User: What surface does this nanobody cover on its target, a TIGR00266 family protein?
Target: MKYKIIGSTMQHLILELEPGEVVTAESGRLLFMSDNVKMETKVKGGFLGGLKRKIAGESFFMVYFSPVKGPGIVGFAAESPGKIIPVELGPGESMICQRDAFVASEESVEIEAAFVRRLGAGLFGGEGLFLQRVTGPGTFFVNIGGEIIEYNLEEGQRLLVDTSCVGMFQPSVTYEIRRIRGVRNILFGGESLFLVELTGPGKVWLQSMPVRELAREIGKYLSSGERRGGGFSIDIGGFKMGR
Starting nanobody: EVQLLESGGGLVQAGDSLRLSCAASGRTSSLSLMGWFRQAPGKEREFVAAILLVLDTTYYADSVKGRFTISRDNAKNTVYLQMNSLKPEDTAIYYCAARRRSSRISGLKLEAMNYWGQGTQVTVSS

Modelled complex:
Amino acid sequence: MKYKIIGSTMQHLILELEPGEVVTAESGRLLFMSDNVKMETKVKGGFLGGLKRKIAGESFFMVYFSPVKGPGIVGFAAESPGKIIPVELGPGESMICQRDAFVASEESVEIEAAFVRRLGAGLFGGEGLFLQRVTGPGTFFVNIGGEIIEYNLEEGQRLLVDTSCVGMFQPSVTYEIRRIRGVRNILFGGESLFLVELTGPGKVWLQSMPVRELAREIGKYLSSGERRGGGFSIDIGGFKMGR
Amino acid sequence: EVQLLESGGGLVQAGDSLRLSCAASGRTSSLSLMGWFRQAPGKEREFVAAILLVLDTTYYADSVKGRFTISRDNAKNTVYLQMNSLKPEDTAIYYCAARRRSSRISGLKLEAMNYWGQGTQVTVSS
């Protein structure tokens, strides 16, 4: 399978598929495909003796792509400004990434839930930490929002990170959700602050502007742009935000 | 490991039909594709047909398209090759083949196949 990553900060992934090749993606990532590509949504686990995976008691759905006649192409868009990173994994080698960062992978790559935790109410409802384990062999693609921030953590070295800013990390890195209490929490709108404590050894990749943070910042202007009681309001294409 | 057992070969006349079966056993849940290759006397082994196990997409060599149909039953461990309108040029040893999901080599090439059956002879007389 050949791939191209096009652009600088609003990138696209293009995969070139030969007959018999299969690509998997989470639903909703498709930008375009050639007319000879078959697309199907299936429960994770395959068909022959397939394994169905549940994520926190929920079914896990994957979208599958393969050409039916000759070579085909499939394009995937990044959901947010940032970078798309190809990650090559050896047999049994894995990575932990945020659910929203995953774009697509080769069929040989296995994807399963690693951690699902909803945390408090945010500006747009419940926020959380949603991690997937991605296991090779093969290549998978992640979208890191904003700029990529890399750290190599030494054994026992700790890094406290906003939950939304976690992109991916090596499975040797352990994680724990920490609740921060005290007077300073009031400055964040009266909500508890939750951080992820990442403990080395291993490499971590952080996001400088994850899509959740971008949405939060945009939301401030949408809410402040509305007026109640017959004042002027700002509509985006006749659609009201925040539903 | 996976084992493949072909059956259904034999001697038939031109224009006849024949159905080959391939039963897979062992770690069949690790498979992504099953298919058929053939080798005529004095020639190299060539692709005939394949089916993707996750998508049920079927592939055919140009020489058999429209005459051969690959399928599988609800048991999912058996793949069939229905061969209609057989010609003397279809005379060959037919091999069942399978590809693992974890294979580094993908596609329909000989090199992509991880498991092979022993083969079954198909002979089409004039």

Reply: It covers a patch of strands and loops. CDR2 lies across the target's Val22, Lys38, Glu40, Tyr64, Ser66 and Val68, CDR3 reaches Glu107 and Pro137, and both meet the loop at Pro19 and Gly20. Numbering runs sequentially along each chain. All structures and outcomes here are computed, with nothing measured.

User: The first round is Thr57Ile, in CDR2. Does it retain less affinity than the starting design?

Reply: No, it is predicted to hold more, and becomes the running best. Threonine touches only the target's Val68, while isoleucine also reaches Lys38 and Ser66. Swapping a hydroxyl for more hydrocarbon probably covers this surface better.

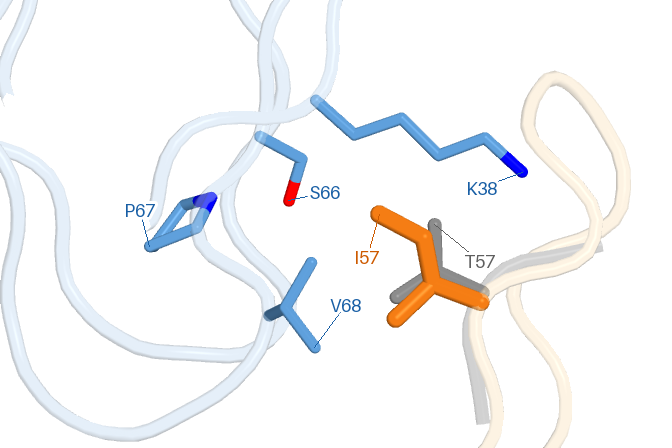
Thr57Ile beside target Lys38, Ser66, Pro67 and Val68, with the old side chain gray, the new one orange and target residues blue. Dashes in these pictures mark polar contacts in a single prediction; the discussion ignores those that don't recur across predictions.

User: Does Thr58Glu, next door, improve the fit?

Reply: Yes, predicted binding improves, and the edit is kept. Neither side chain holds a lasting contact. The binder's Arg104 trades a salt bridge to target Glu88 for contact with Pro91, but that offers no clear explanation.

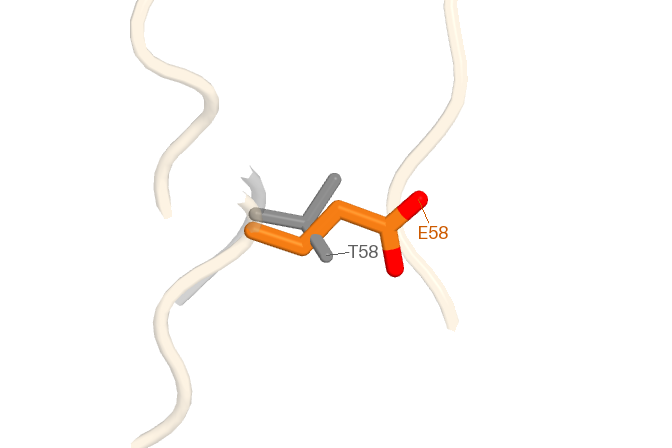
Thr58Glu, with no target residue near enough to draw.

User: What's the verdict on Tyr59Gly, in CDR2?

Reply: Unfavorable: much weaker predicted binding. Tyrosine rests against the target's Pro19 and Gly20, and hydrogen-bonds to Ser66 and the backbone of Gly20 and Pro67. Glycine has no side chain for this, and the variant cannot be placed reliably on the target.

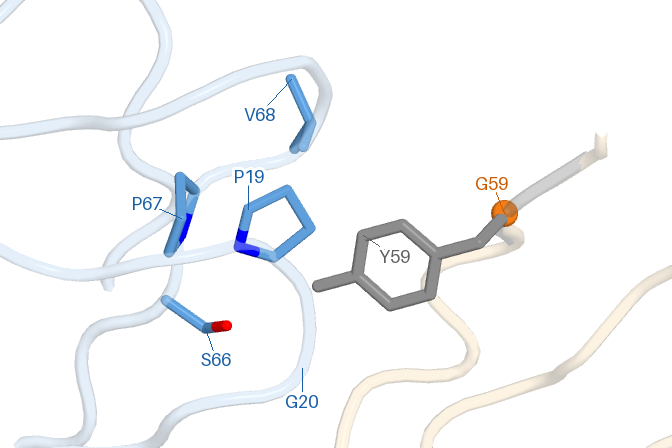
Tyr59Gly laid onto the earlier pose, near target Pro19, Gly20, Ser66, Pro67 and Val68.

User: After Ile57Leu, how well does the nanobody bind?

Reply: Less well than the running best, the predictions say. Leucine keeps the target's Lys38 and Ser66 but loses Val68. Isoleucine and threonine both branch next to the backbone and both reach Val68, so shape seems to matter alongside hydrophobicity.

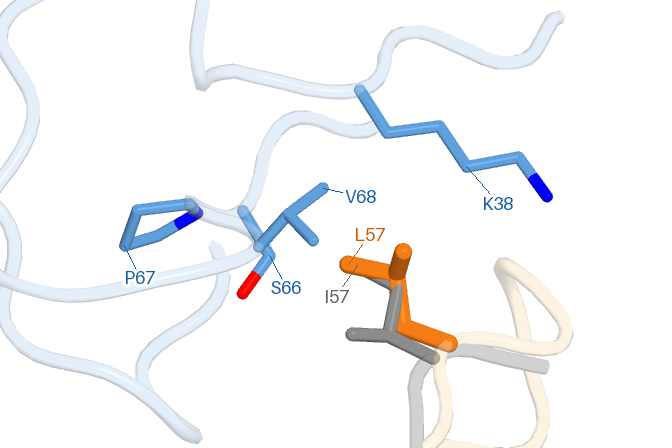
Ile57Leu with target Lys38, Ser66, Pro67 and Val68.

User: Predict what Ser106Trp, in CDR3, does for target engagement.

Reply: Weaker engagement is expected. Serine grazes the target's Gly20 and Glu21, while tryptophan leans on Glu18 and Glu21. Salt bridges form elsewhere, but binder Tyr59 loses its hydrogen bond to Ser66 and binder Leu108 leaves Pro19. The bulky ring may disturb its neighbors.

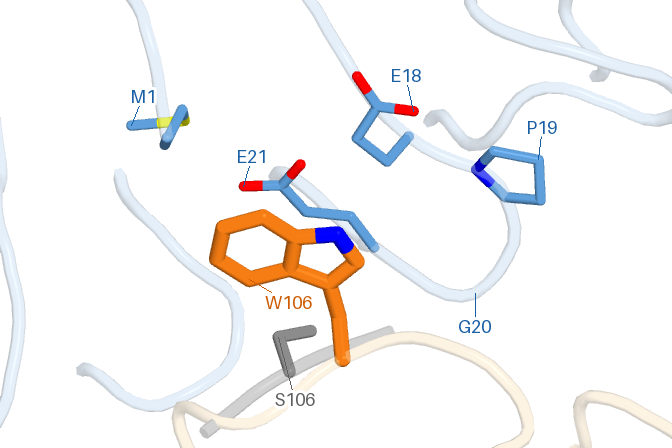
Ser106Trp with target Glu18, Pro19, Gly20 and Glu21.

User: With Asp56Lys in CDR2 plus Ser106Asn, is less affinity retained than in the running best?

Reply: Yes, less is predicted, so both are dropped. Position 56 only brushes the target's Lys38 with either charge. Asparagine settles against Glu21, while binder Val54 loses Val22. Like charges near Lys38 could be unhelpful, but the two edits' effects cannot be separated.

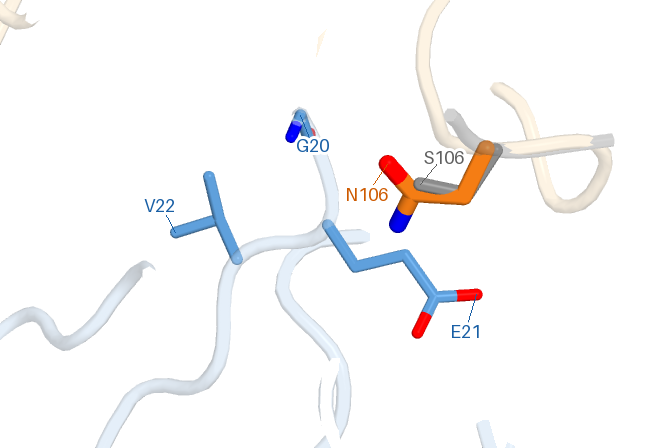
Ser106Asn with target Gly20, Glu21 and Val22.

User: Do Ser32Phe, in CDR1, and Glu58Thr together improve complementarity?

Reply: No, predicted binding worsens greatly. Serine just skims the target's Glu107, whereas phenylalanine presses on it and on Val22, which binder Val54 loses. The ring may crowd CDR2. However, Thr58, which only grazes Val68, undoes an earlier gain, so either edit could contribute.

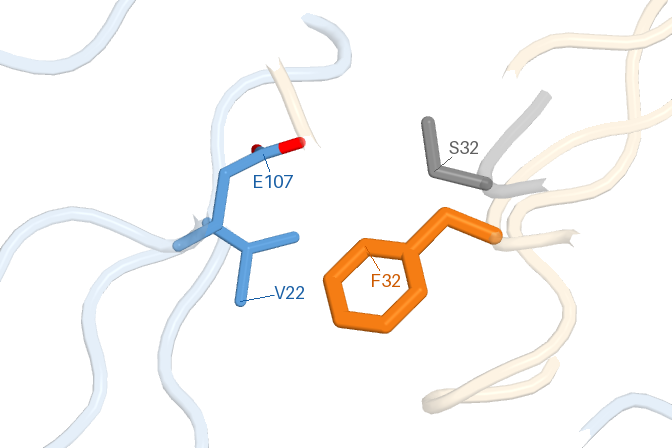
Ser32Phe with target Val22 and Glu107.

User: What's the verdict on Val54Ile in CDR2 with Glu111Ala in CDR3?

Reply: Favorable: stronger predicted binding, and both join the running best. Isoleucine meets the target's Val22, Lys42 and Tyr64, as valine does, though without the backbone hydrogen bond to Lys42. Position 111 stays clear of the target. The extra carbon may fill space better, but neither edit can be credited alone.

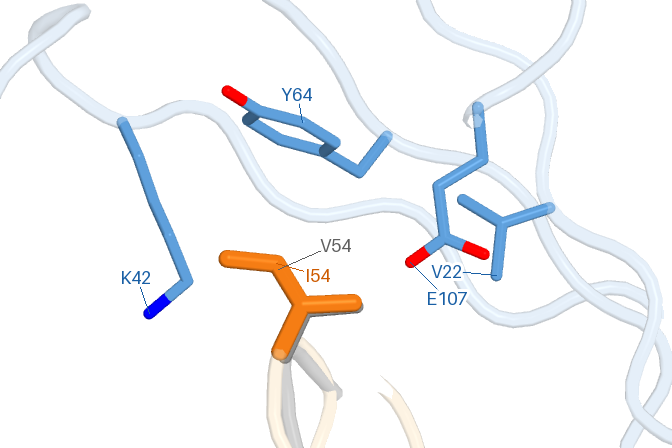
Val54Ile with target Val22, Lys42, Tyr64 and Glu107.

User: How well does it bind after Arg101His, in CDR3?

Reply: About as well as before in the model, so arginine stays. It lightly touches the target's Glu107, Ser108 and Glu110. Histidine lies against Glu107 and makes a backbone hydrogen bond with Ser108. Arginine's charge appears to add little here.

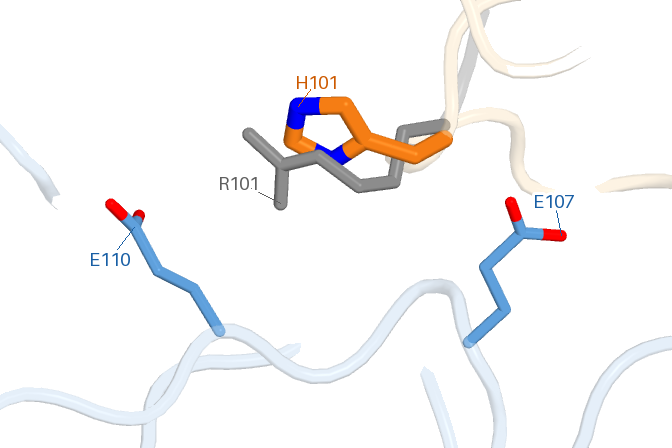
Arg101His with target Glu107 and Glu110.

User: What should Leu52Thr, in CDR2, do to engagement?

Reply: It is predicted to weaken it sharply. Leucine sits against the target's Val22, and the shorter, more polar threonine loses that contact. Hydrogen bonds gained elsewhere apparently cannot replace the hydrophobic pairing.

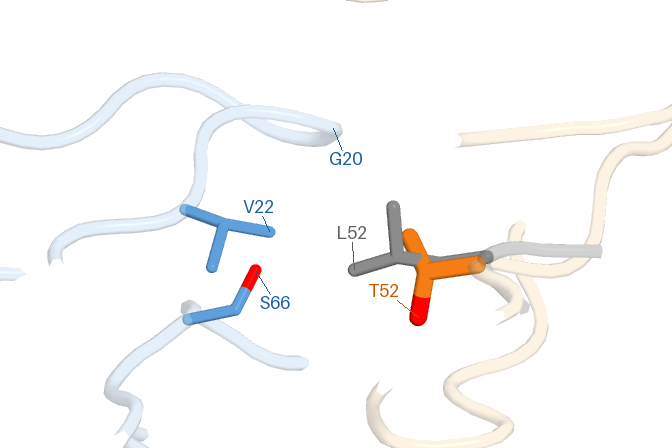
Leu52Thr with target Gly20, Val22 and Ser66.

User: Does the Tyr59Leu variant retain less affinity than the running best?

Reply: Yes, far less by prediction. Leucine only skims the target's Gly20 and Pro67, giving up tyrosine's hydrogen bonds and its hold on Pro19 and Val68. A hydrophobic side chain alone seems insufficient.

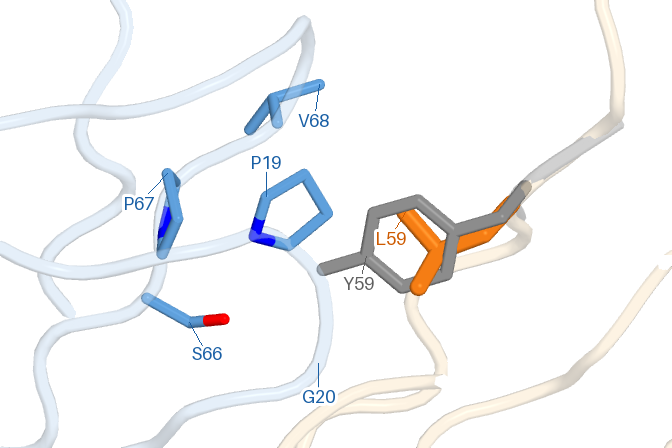
Tyr59Leu with target Pro19, Gly20, Ser66, Pro67 and Val68.

User: Does Leu52Glu make the surfaces more complementary?

Reply: No, modelled binding is far worse. Leucine's contact with target Val22 gives way to a complex too uncertain to interpret. Burying a charge beside a nonpolar side chain is generally costly, which may be the reason.

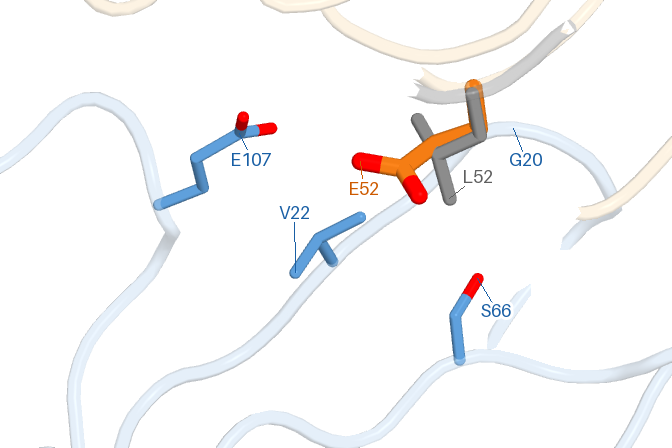
Leu52Glu with target Gly20, Val22, Ser66 and Glu107.

User: And the verdict on Leu108Tyr, in CDR3?

Reply: Unfavorable: weaker computed binding. Leucine covers the target's Pro19 and Gly20, but tyrosine keeps only Pro19. Binder Tyr59 also loses Val68 and its hydrogen bond to Ser66, suggesting that the rings compete for room.

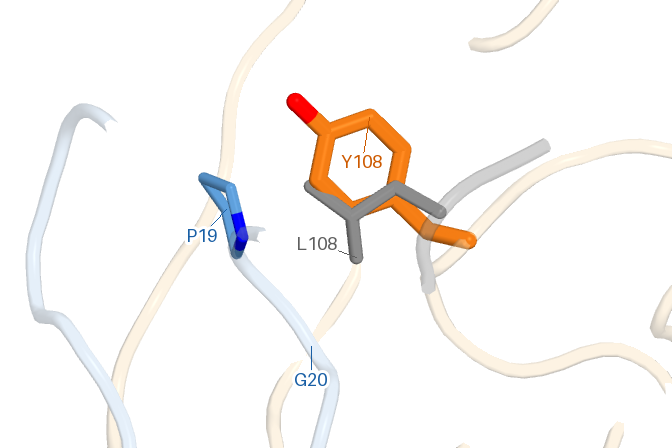
Leu108Tyr with target Pro19 and Gly20.

User: After Tyr59Ser plus Arg104Pro in CDR3, how well does it bind?

Reply: Far less well, according to the prediction. Serine keeps none of tyrosine's contacts, proline loses arginine's with target Pro91 and Pro137, and the nanobody shifts position. Given the other Tyr59 variants, losing the ring could be enough, leaving proline's share unknown.

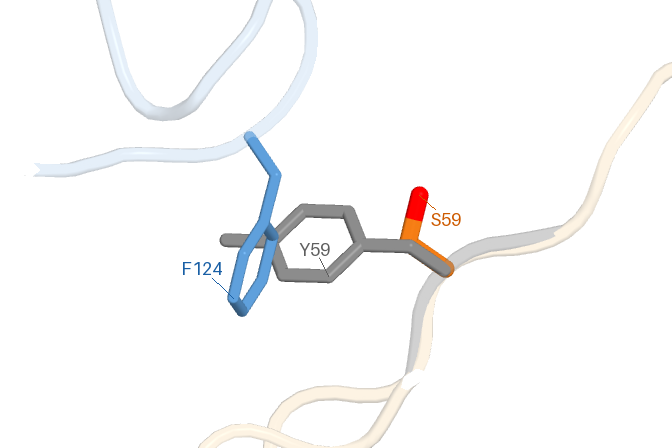
Tyr59Ser, with the old binder laid onto the new pose and target Phe124 drawn.

User: Predict the consequence of Ser32Trp with Leu55Ile, in CDR2.

Reply: Much weaker engagement is expected. Tryptophan extends from the target's Glu107 to Val22 and Tyr64. Isoleucine keeps leucine's contacts and adds Val22 and Lys38, yet the nanobody moves and its Ile54 loses Lys42. As with phenylalanine, a ring at 32 may crowd the site, though neither appears alone.

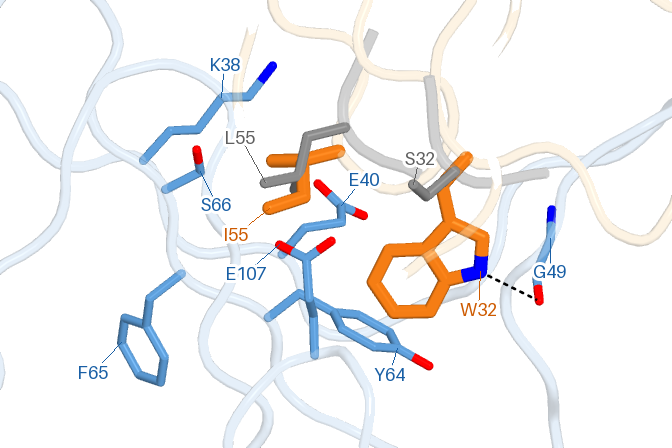
Ser32Trp and Leu55Ile with target Lys38, Glu40, Tyr64, Phe65, Ser66 and Glu107.

User: Does Leu52Ala leave less affinity than the running best?

Reply: Yes, far less is predicted. Alanine is nonpolar but no longer reaches target Val22. With the threonine and glutamate results, this suggests position 52 needs both length and hydrophobicity.

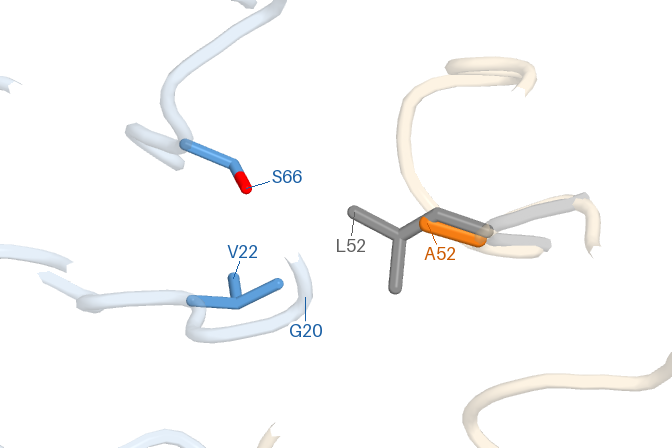
Leu52Ala with target Gly20, Val22 and Ser66.

User: Which design comes out best overall?

Reply: The one carrying Val54Ile, Thr57Ile, Thr58Glu and Glu111Ala. It is predicted to bind far better than the start, with moderate confidence in the interface.
Final nanobody: EVQLLESGGGLVQAGDSLRLSCAASGRTSSLSLMGWFRQAPGKEREFVAAILLILDIEYYADSVKGRFTISRDNAKNTVYLQMNSLKPEDTAIYYCAARRRSSRISGLKLAAMNYWGQGTQVTVSS

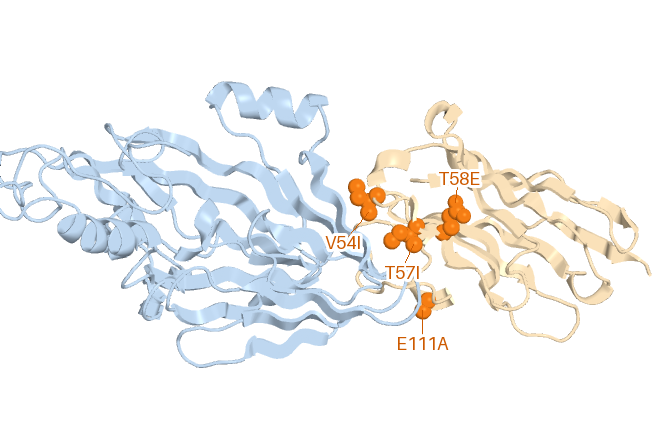
The final complex, with the target pale blue, the binder pale orange and the changed side chains as orange spheres.

User: So what does this target want from a binder?

Reply: The predictions favor an interface carried largely by CDR2. Binder Tyr59 supplies a ring and hydrogen bonds between the target's Gly20 loop and Ser66, and Leu52 supplies a long nonpolar side chain for Val22. Isoleucine suits position 57, spanning Lys38, Ser66 and Val68. Binder Ile54 and Leu55 cover Tyr64, with Leu55's backbone hydrogen-bonded to Lys38.

In CDR3, leucine suits position 108 over the target's Pro19 and Gly20. Binder Arg99 forms a salt bridge with Glu107 and Arg104 lies on Pro91 and Pro137, though neither is varied alone. Glu58 is favored for unclear reasons.

The predictions argue against replacing Tyr59, putting short or charged residues at 52, and adding large rings at 106, 108 and possibly 32.